# Designing a minibinder for an acidic patch on a Delftia DUF551 protein

The surface covered by this binder was a stretch of strands and loops on a DUF551 domain-containing protein from Delftia, where aromatic side chains lay beside a loop rich in aspartate. The binder was a helical protein of 75 residues. All structures and outcomes here were computed, so each verdict reflects a prediction and no affinity was measured.

Target sequence: MPTLPPNSDERDAALRELATALSATAAGHPLDISIGAAATFIVSQVEAVGDPDLFAYAARTLRRVADILQPQWAATADRMPPDETPVLIMLNGKVRIGELRWDHPGHEDSYRSYRYWDDPNDDGQGWEFADITHWAPMLTPPAE

Starting binder: RKPQVLKRLMRKLGIGFFYSKGLYQALQADPSEETLRELLAEARSEKEKDLIRAIYYKFSGDDANMERILNYYLN

A model of the two together, with the target as the first chain:
Amino acid sequence: MPTLPPNSDERDAALRELATALSATAAGHPLDISIGAAATFIVSQVEAVGDPDLFAYAARTLRRVADILQPQWAATADRMPPDETPVLIMLNGKVRIGELRWDHPGHEDSYRSYRYWDDPNDDGQGWEFADITHWAPMLTPPAE
Amino acid sequence: RKPQVLKRLMRKLGIGFFYSKGLYQALQADPSEETLRELLAEARSEKEKDLIRAIYYKFSGDDANMERILNYYLN
């Protein structure tokens, strides 16, 4: 019997509370010092634990921050977007919206999971993993 | 229009994306009872049959039966 999923509201609240405390601590410092201190903090925490999976997690997290701050086209050979996240893709010379997904077919003779690109706006459309070689993060909507 | 509702059904049923795409395209091109019968005859499970039926109802315009299948699996 499946358990209830983790409470994401509780996790989000803890994250916001800690972020607020960090912002209050950073107040009164130049921004470049605050950014440098945050980077130093991340490295120090990850190194103190020494878990290779945490090193990998921190690296992926920092790459995602860079994509938010400075969106650029990326080759899928170099790095992938986050799963189940709408991104811009280059398909046959045209910019489209796609989502990278895993497919876990349970009824096929081989139960191999594979990745594919989903078209979130068309129930009958999606593309093979290899058909898309470049992607870019979606732009942040303008502030209201 | 209900976004991605047949893709949600496909994923809930554990049916592979490219197999489902083939079913979708076949019924989009020819939503006849003959095509439905042929696809149902080749289906390997009741879940595959229900996906085939849901796609058939979409393209034949039978919203009531499509919603019946969607509600059964997706609540």

The target's strands supplied R101, D103, Y114, Y116 and D118, and the adjoining loop ran from D119 to E128. Every residue numbered above 100 below belongs to the target, and the rest to the binder. Each mutant was compared with the working design, meaning the best one up to that point.

## Helix 4 and the helices facing the target

The first mutant was K47Y, in helix 4, where the lysine had no steady contact with the target. It was predicted to bind more weakly. The binder adopted a different pose, with Y47 resting against target P142, outside the original patch. That arrangement apparently offered less than the one it replaced.

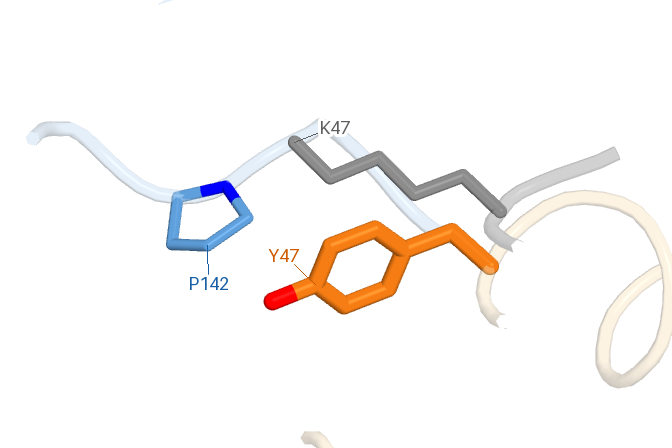
K47Y near target P142, with the old binder laid onto the new pose; in the close-ups, old side chains are gray, new ones orange and target residues blue. Here and below, any dashes link polar atoms that lie close in one sampled model; a bond that most other predictions lack is treated as absent in the text.

L6I+R11Y changed helix 1. L6 lay against target D123 and hydrogen-bonded to it through the backbone, while R11 formed a salt bridge with D118 and pressed against the like-charged R101. The predicted effect was negative. I6 preserved the leucine's contacts, and Y11 hydrogen-bonded to R101 and Y116, but the salt bridge was gone and binder F18 stopped packing on Y114. Losing the charge pair may have outweighed any relief from repulsion, although neither substitution was tested alone.

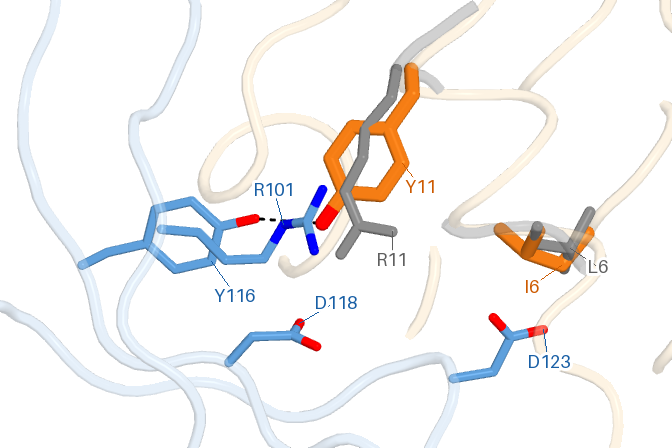
L6I+R11Y with target R101, Y116, D118 and D123.

Next came K7R+F18I. K7 packed against target D118 and D123, formed a salt bridge with D118 and hydrogen-bonded to the backbone of D119, D122 and Q125. F18, in helix 2, nestled against Y114, Y116, W127 and E128. This mutant underperformed badly in silico, and no reliable binding arrangement emerged. With a polar site and an aromatic site altered together, either could have been responsible.

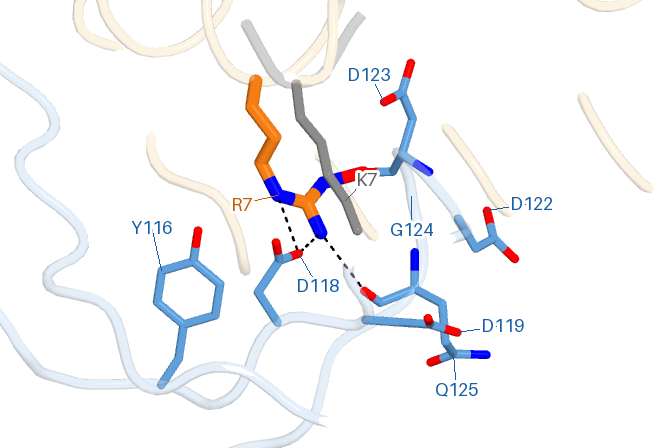
The K7R substitution of K7R+F18I, with target Y116, D118, D119 and D122 to Q125.

D50N replaced a helix 4 aspartate that had no consistent contact with the target. It was predicted to strengthen binding and became the working design. N50 made no steady contact either, so the contacts did not explain the gain. Removing a negative charge might have helped against so acidic a surface.

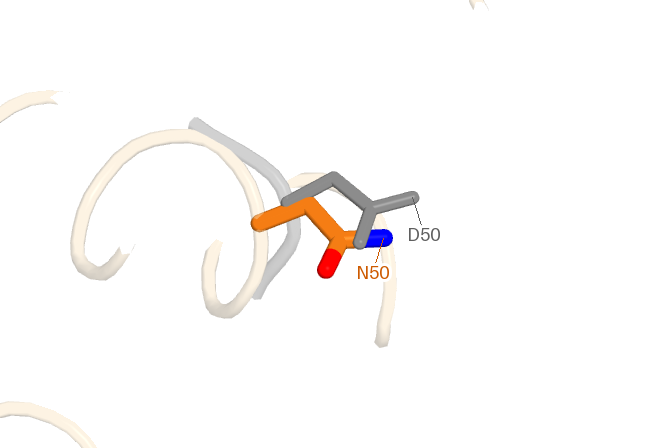
D50N, with no target residue near enough to be drawn.

## Helix 1 and its neighbors across the target's strands

K7H+R11W replaced the lysine held in the target's loop and the arginine that contacted R101, Y116 and D118. The pair was predicted to be strongly deleterious, and the binder could not be placed with confidence. Tryptophan is uncharged and histidine mostly so at neutral pH, which probably left target D118 without a charge partner.

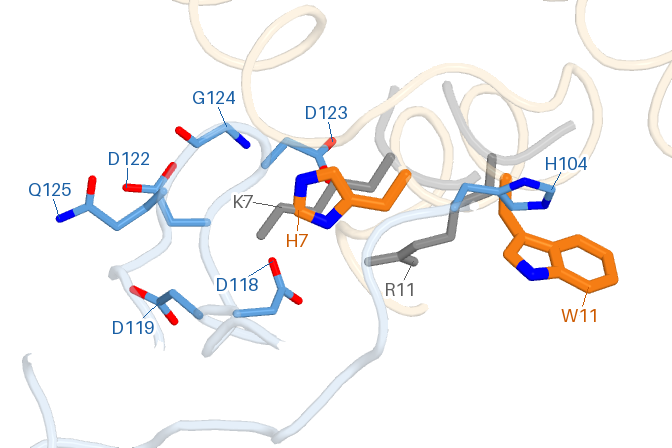
K7H+R11W with target H104, D118, D119 and D122 to Q125.

M10R altered a helix 1 methionine that only grazed target Y116. The mutant was predicted to bind more tightly. R10 formed a salt bridge with D103 and a hydrogen bond to Y116, while binder R11 lost its contacts with R101 and Y116 apart from the nearby like charge, and V5 lost a backbone hydrogen bond to D123. The long, charged side chain seemed to repay those losses by reaching a carboxylate that methionine could not pair with. The working design now carried M10R+D50N.

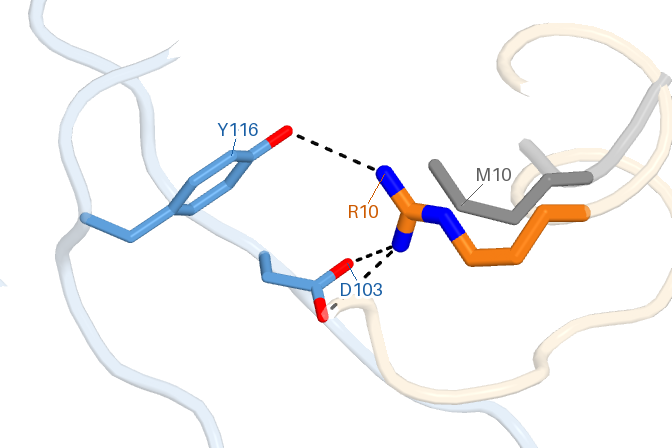
M10R with target D103 and Y116.

F17Y+Y24F moved a hydroxyl from one helix 2 ring to another. F17 packed against target Y116, Q125 and G126, with its backbone hydrogen-bonded to D103 and Y114, and Y24 lay on D123 and G124. Predicted binding was much weaker, with no dependable model of the complex. An added hydroxyl may have crowded position 17, but the loss of one at position 24 could also have mattered.

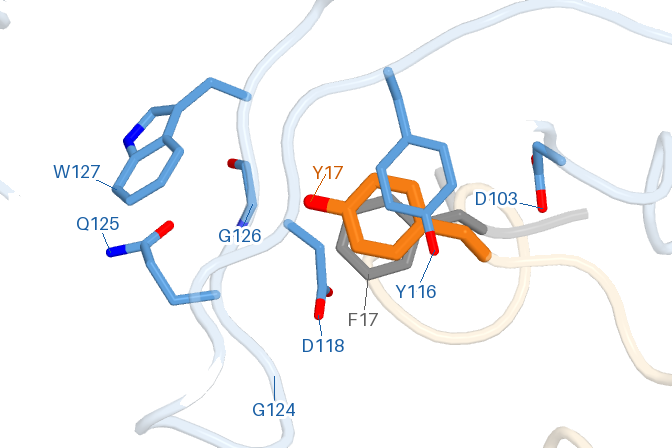
The F17Y substitution of F17Y+Y24F, with target D103, Y116, D118 and G124 to W127.

R10L put leucine in place of the arginine that linked target D103 and Y116. It underperformed in silico. L10 had no lasting contact with the target. Binder R11 recovered its contacts with R101 and Y116, and Q4 gained a hydrogen bond to the D119 backbone, but these apparently could not make up for the salt bridge.

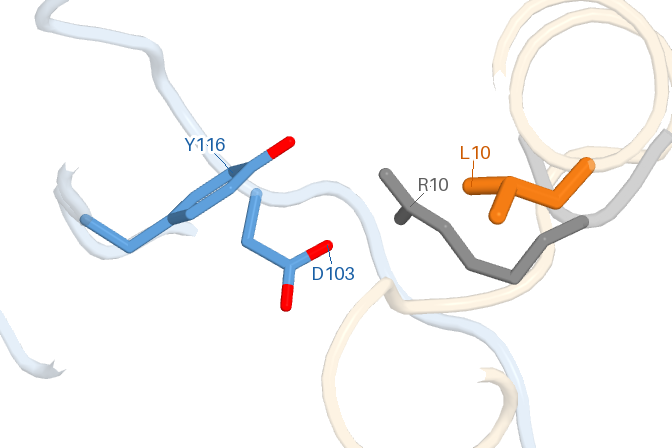
R10L with target D103 and Y116.

F17M+K47Y combined a change to the ring lying on target Y116, Q125 and G126 with one at the helix 4 lysine, which still lacked a steady partner. The predicted effect was strongly negative. The resulting pose was too uncertain to interpret, and this mutant alone could not separate the substitutions.

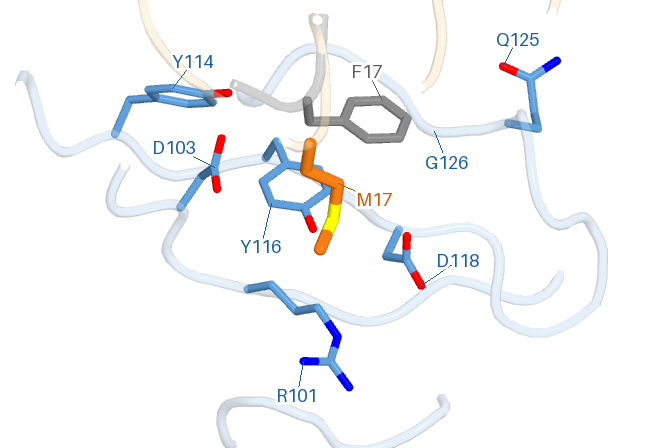
The F17M substitution of F17M+K47Y, laid onto the earlier design's pose, with target R101, D103, Y114, Y116, D118, Q125 and G126.

R10Y tried an aromatic side chain in place of the arginine bound to target D103 and Y116. It was predicted to weaken binding. Y10 merely brushed Y116 and D118, although binder Q4 and V5 gained backbone hydrogen bonds to D123 and R11 packed on R101 again. Methionine, leucine and tyrosine had all done worse than arginine here, suggesting that charge and reach mattered more than bulk.

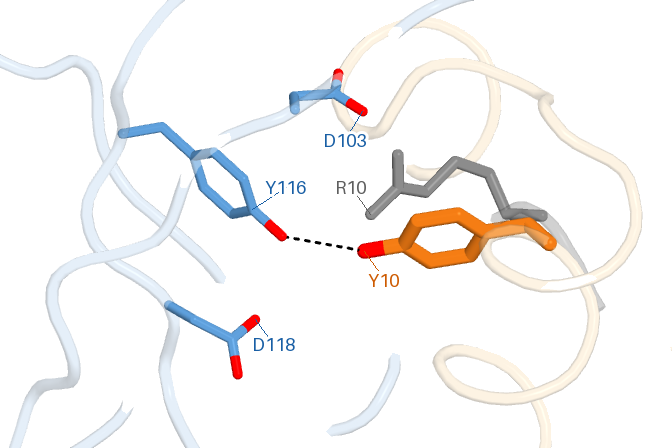
R10Y with target D103, Y116 and D118.

## Helix 4 and the target's aspartate-rich loop

K47Y was then tested alone on the M10R+D50N design, where K47 again had no regular contact with the target. It was predicted to bind far more weakly, and no trustworthy pose was found. This substitution could therefore have accounted for the result of F17M+K47Y. The contacts offered no explanation, though lost positive charge or an effect on the binder's fold was possible.

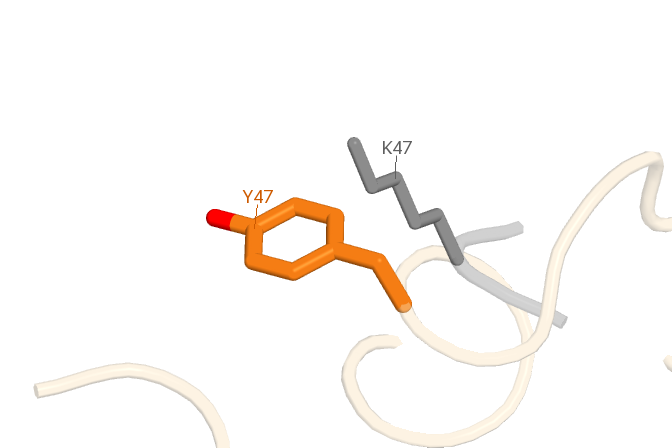
K47Y laid onto the earlier design's pose, with no target residue within drawing range.

K7R by itself kept the charge of the lysine that paired with target D118 and hydrogen-bonded to the backbone of D119, D122 and Q125. It was predicted to be highly deleterious. R7 retained the salt bridge and its own backbone bond to D123, but lost the bonds to the loop's backbone and lay against the positively charged R101. Binder Q4 also stopped packing on P120. The loop seemed to fit lysine's compact ammonium group, which neither arginine's broad, flat tip nor histidine's short ring could mimic.

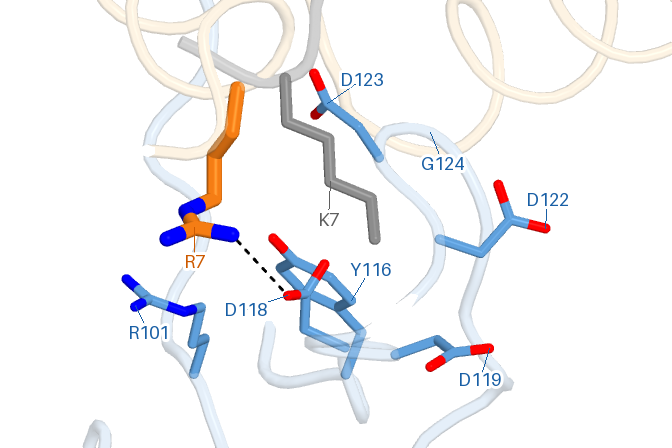
K7R with target R101, Y116, D118, D119 and D122 to G124.

## Helix 2 along the aromatic patch and loop

F18N put a small polar side chain where phenylalanine had packed against target Y114, Y116, W127 and E128. Predicted binding weakened sharply. N18 made only a backbone hydrogen bond to Y114, and binder F17 and K21 both lost contact with Q125, although V5 gained a backbone bond to D123. The ring had probably both filled the aromatic patch and held helix 2 in position.

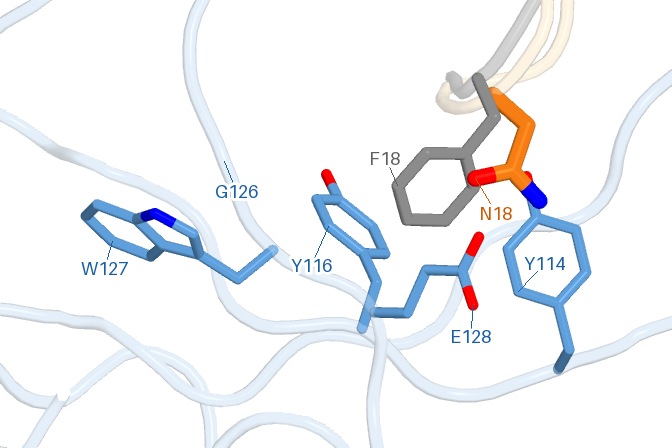
F18N with target Y114, Y116 and G126 to E128.

F17M+S20Y replaced the ring on target Y116, Q125 and G126, along with a serine that had no steady contact. This mutant outperformed the working design in silico and took its place. M17 kept the backbone bonds to D103 and Y114 and the packing on Y116 and Q125, while Y20 packed on D123 and hydrogen-bonded to its backbone. Elsewhere in the binder, K58 gained a salt bridge with D123, Q4 bonded to the D119 backbone, and L6 stopped packing on D123. Fuller engagement of that aspartate was a plausible reason for the gain, but neither substitution could be credited separately.

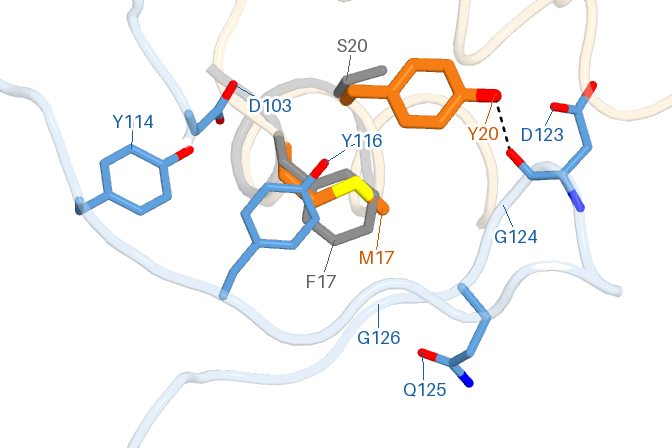
F17M+S20Y with target D103, Y114, Y116 and D123 to G126.

F18Y added a hydroxyl to the ring seated among target Y114, Y116, W127 and E128. The mutant was predicted to bind more weakly. Y18 still touched Y114 and E128 but no longer packed on Y116 or W127, and binder Y20 lost its packing on D123. The hydroxyl may have kept the ring from settling fully into a site suited to phenylalanine.

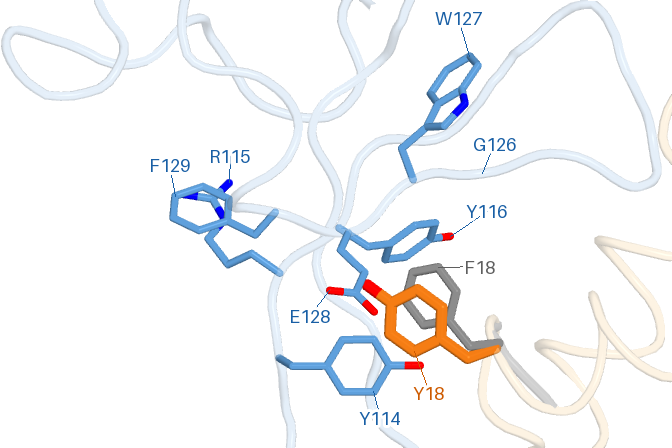
F18Y with target Y114 to Y116 and G126 to F129.

K21R changed a lysine that hydrogen-bonded to target Q125 and the backbone of G126. It was predicted to be neutral, so K21 stayed. R21 kept the G126 bond and lost the one to Q125, suggesting that the latter contributed little or was compensated.

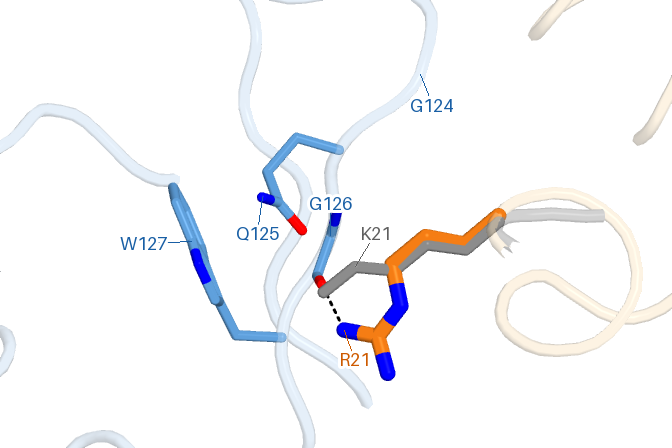
K21R with target G124 to W127.

## The whole interface

The best design carried M10R+F17M+S20Y+D50N. It was predicted to bind far more tightly than the starting binder, with a confidently modelled interface.

Final binder: RKPQVLKRLRRKLGIGMFYYKGLYQALQADPSEETLRELLAEARSEKEKNLIRAIYYKFSGDDANMERILNYYLN

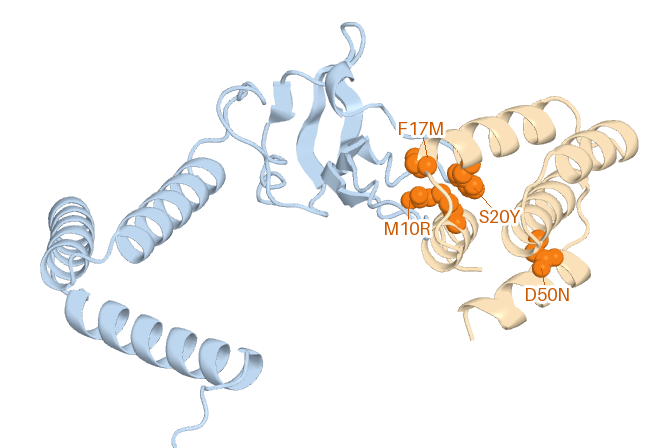
The final complex, with the target pale blue, the binder pale orange and the side chains that differ from the start shown as orange spheres.

The predictions favored a binder with lysine at position 7, reaching target D118 and the loop backbone, and phenylalanine at 18, seated against Y114, Y116 and W127. Arginine at 10 was preferred for pairing with D103. Methionine at 17 and tyrosine at 20 were favored as a pair, the first lying on Y116 and Q125 and the second on D123. Position 21 accepted either lysine or arginine, and away from the contacts, asparagine was preferred to aspartate at 50.

The predictions argued against replacing K7 even with arginine, putting uncharged residues at 10, shrinking or hydroxylating F18, and placing tyrosine at 47. Replacing R11 or introducing F17Y+Y24F also looked risky, though that evidence came only from double mutants. Overall, the modelled target favored well-placed positive charges at its aspartates and a closely fitting nonpolar ring on its aromatic patch.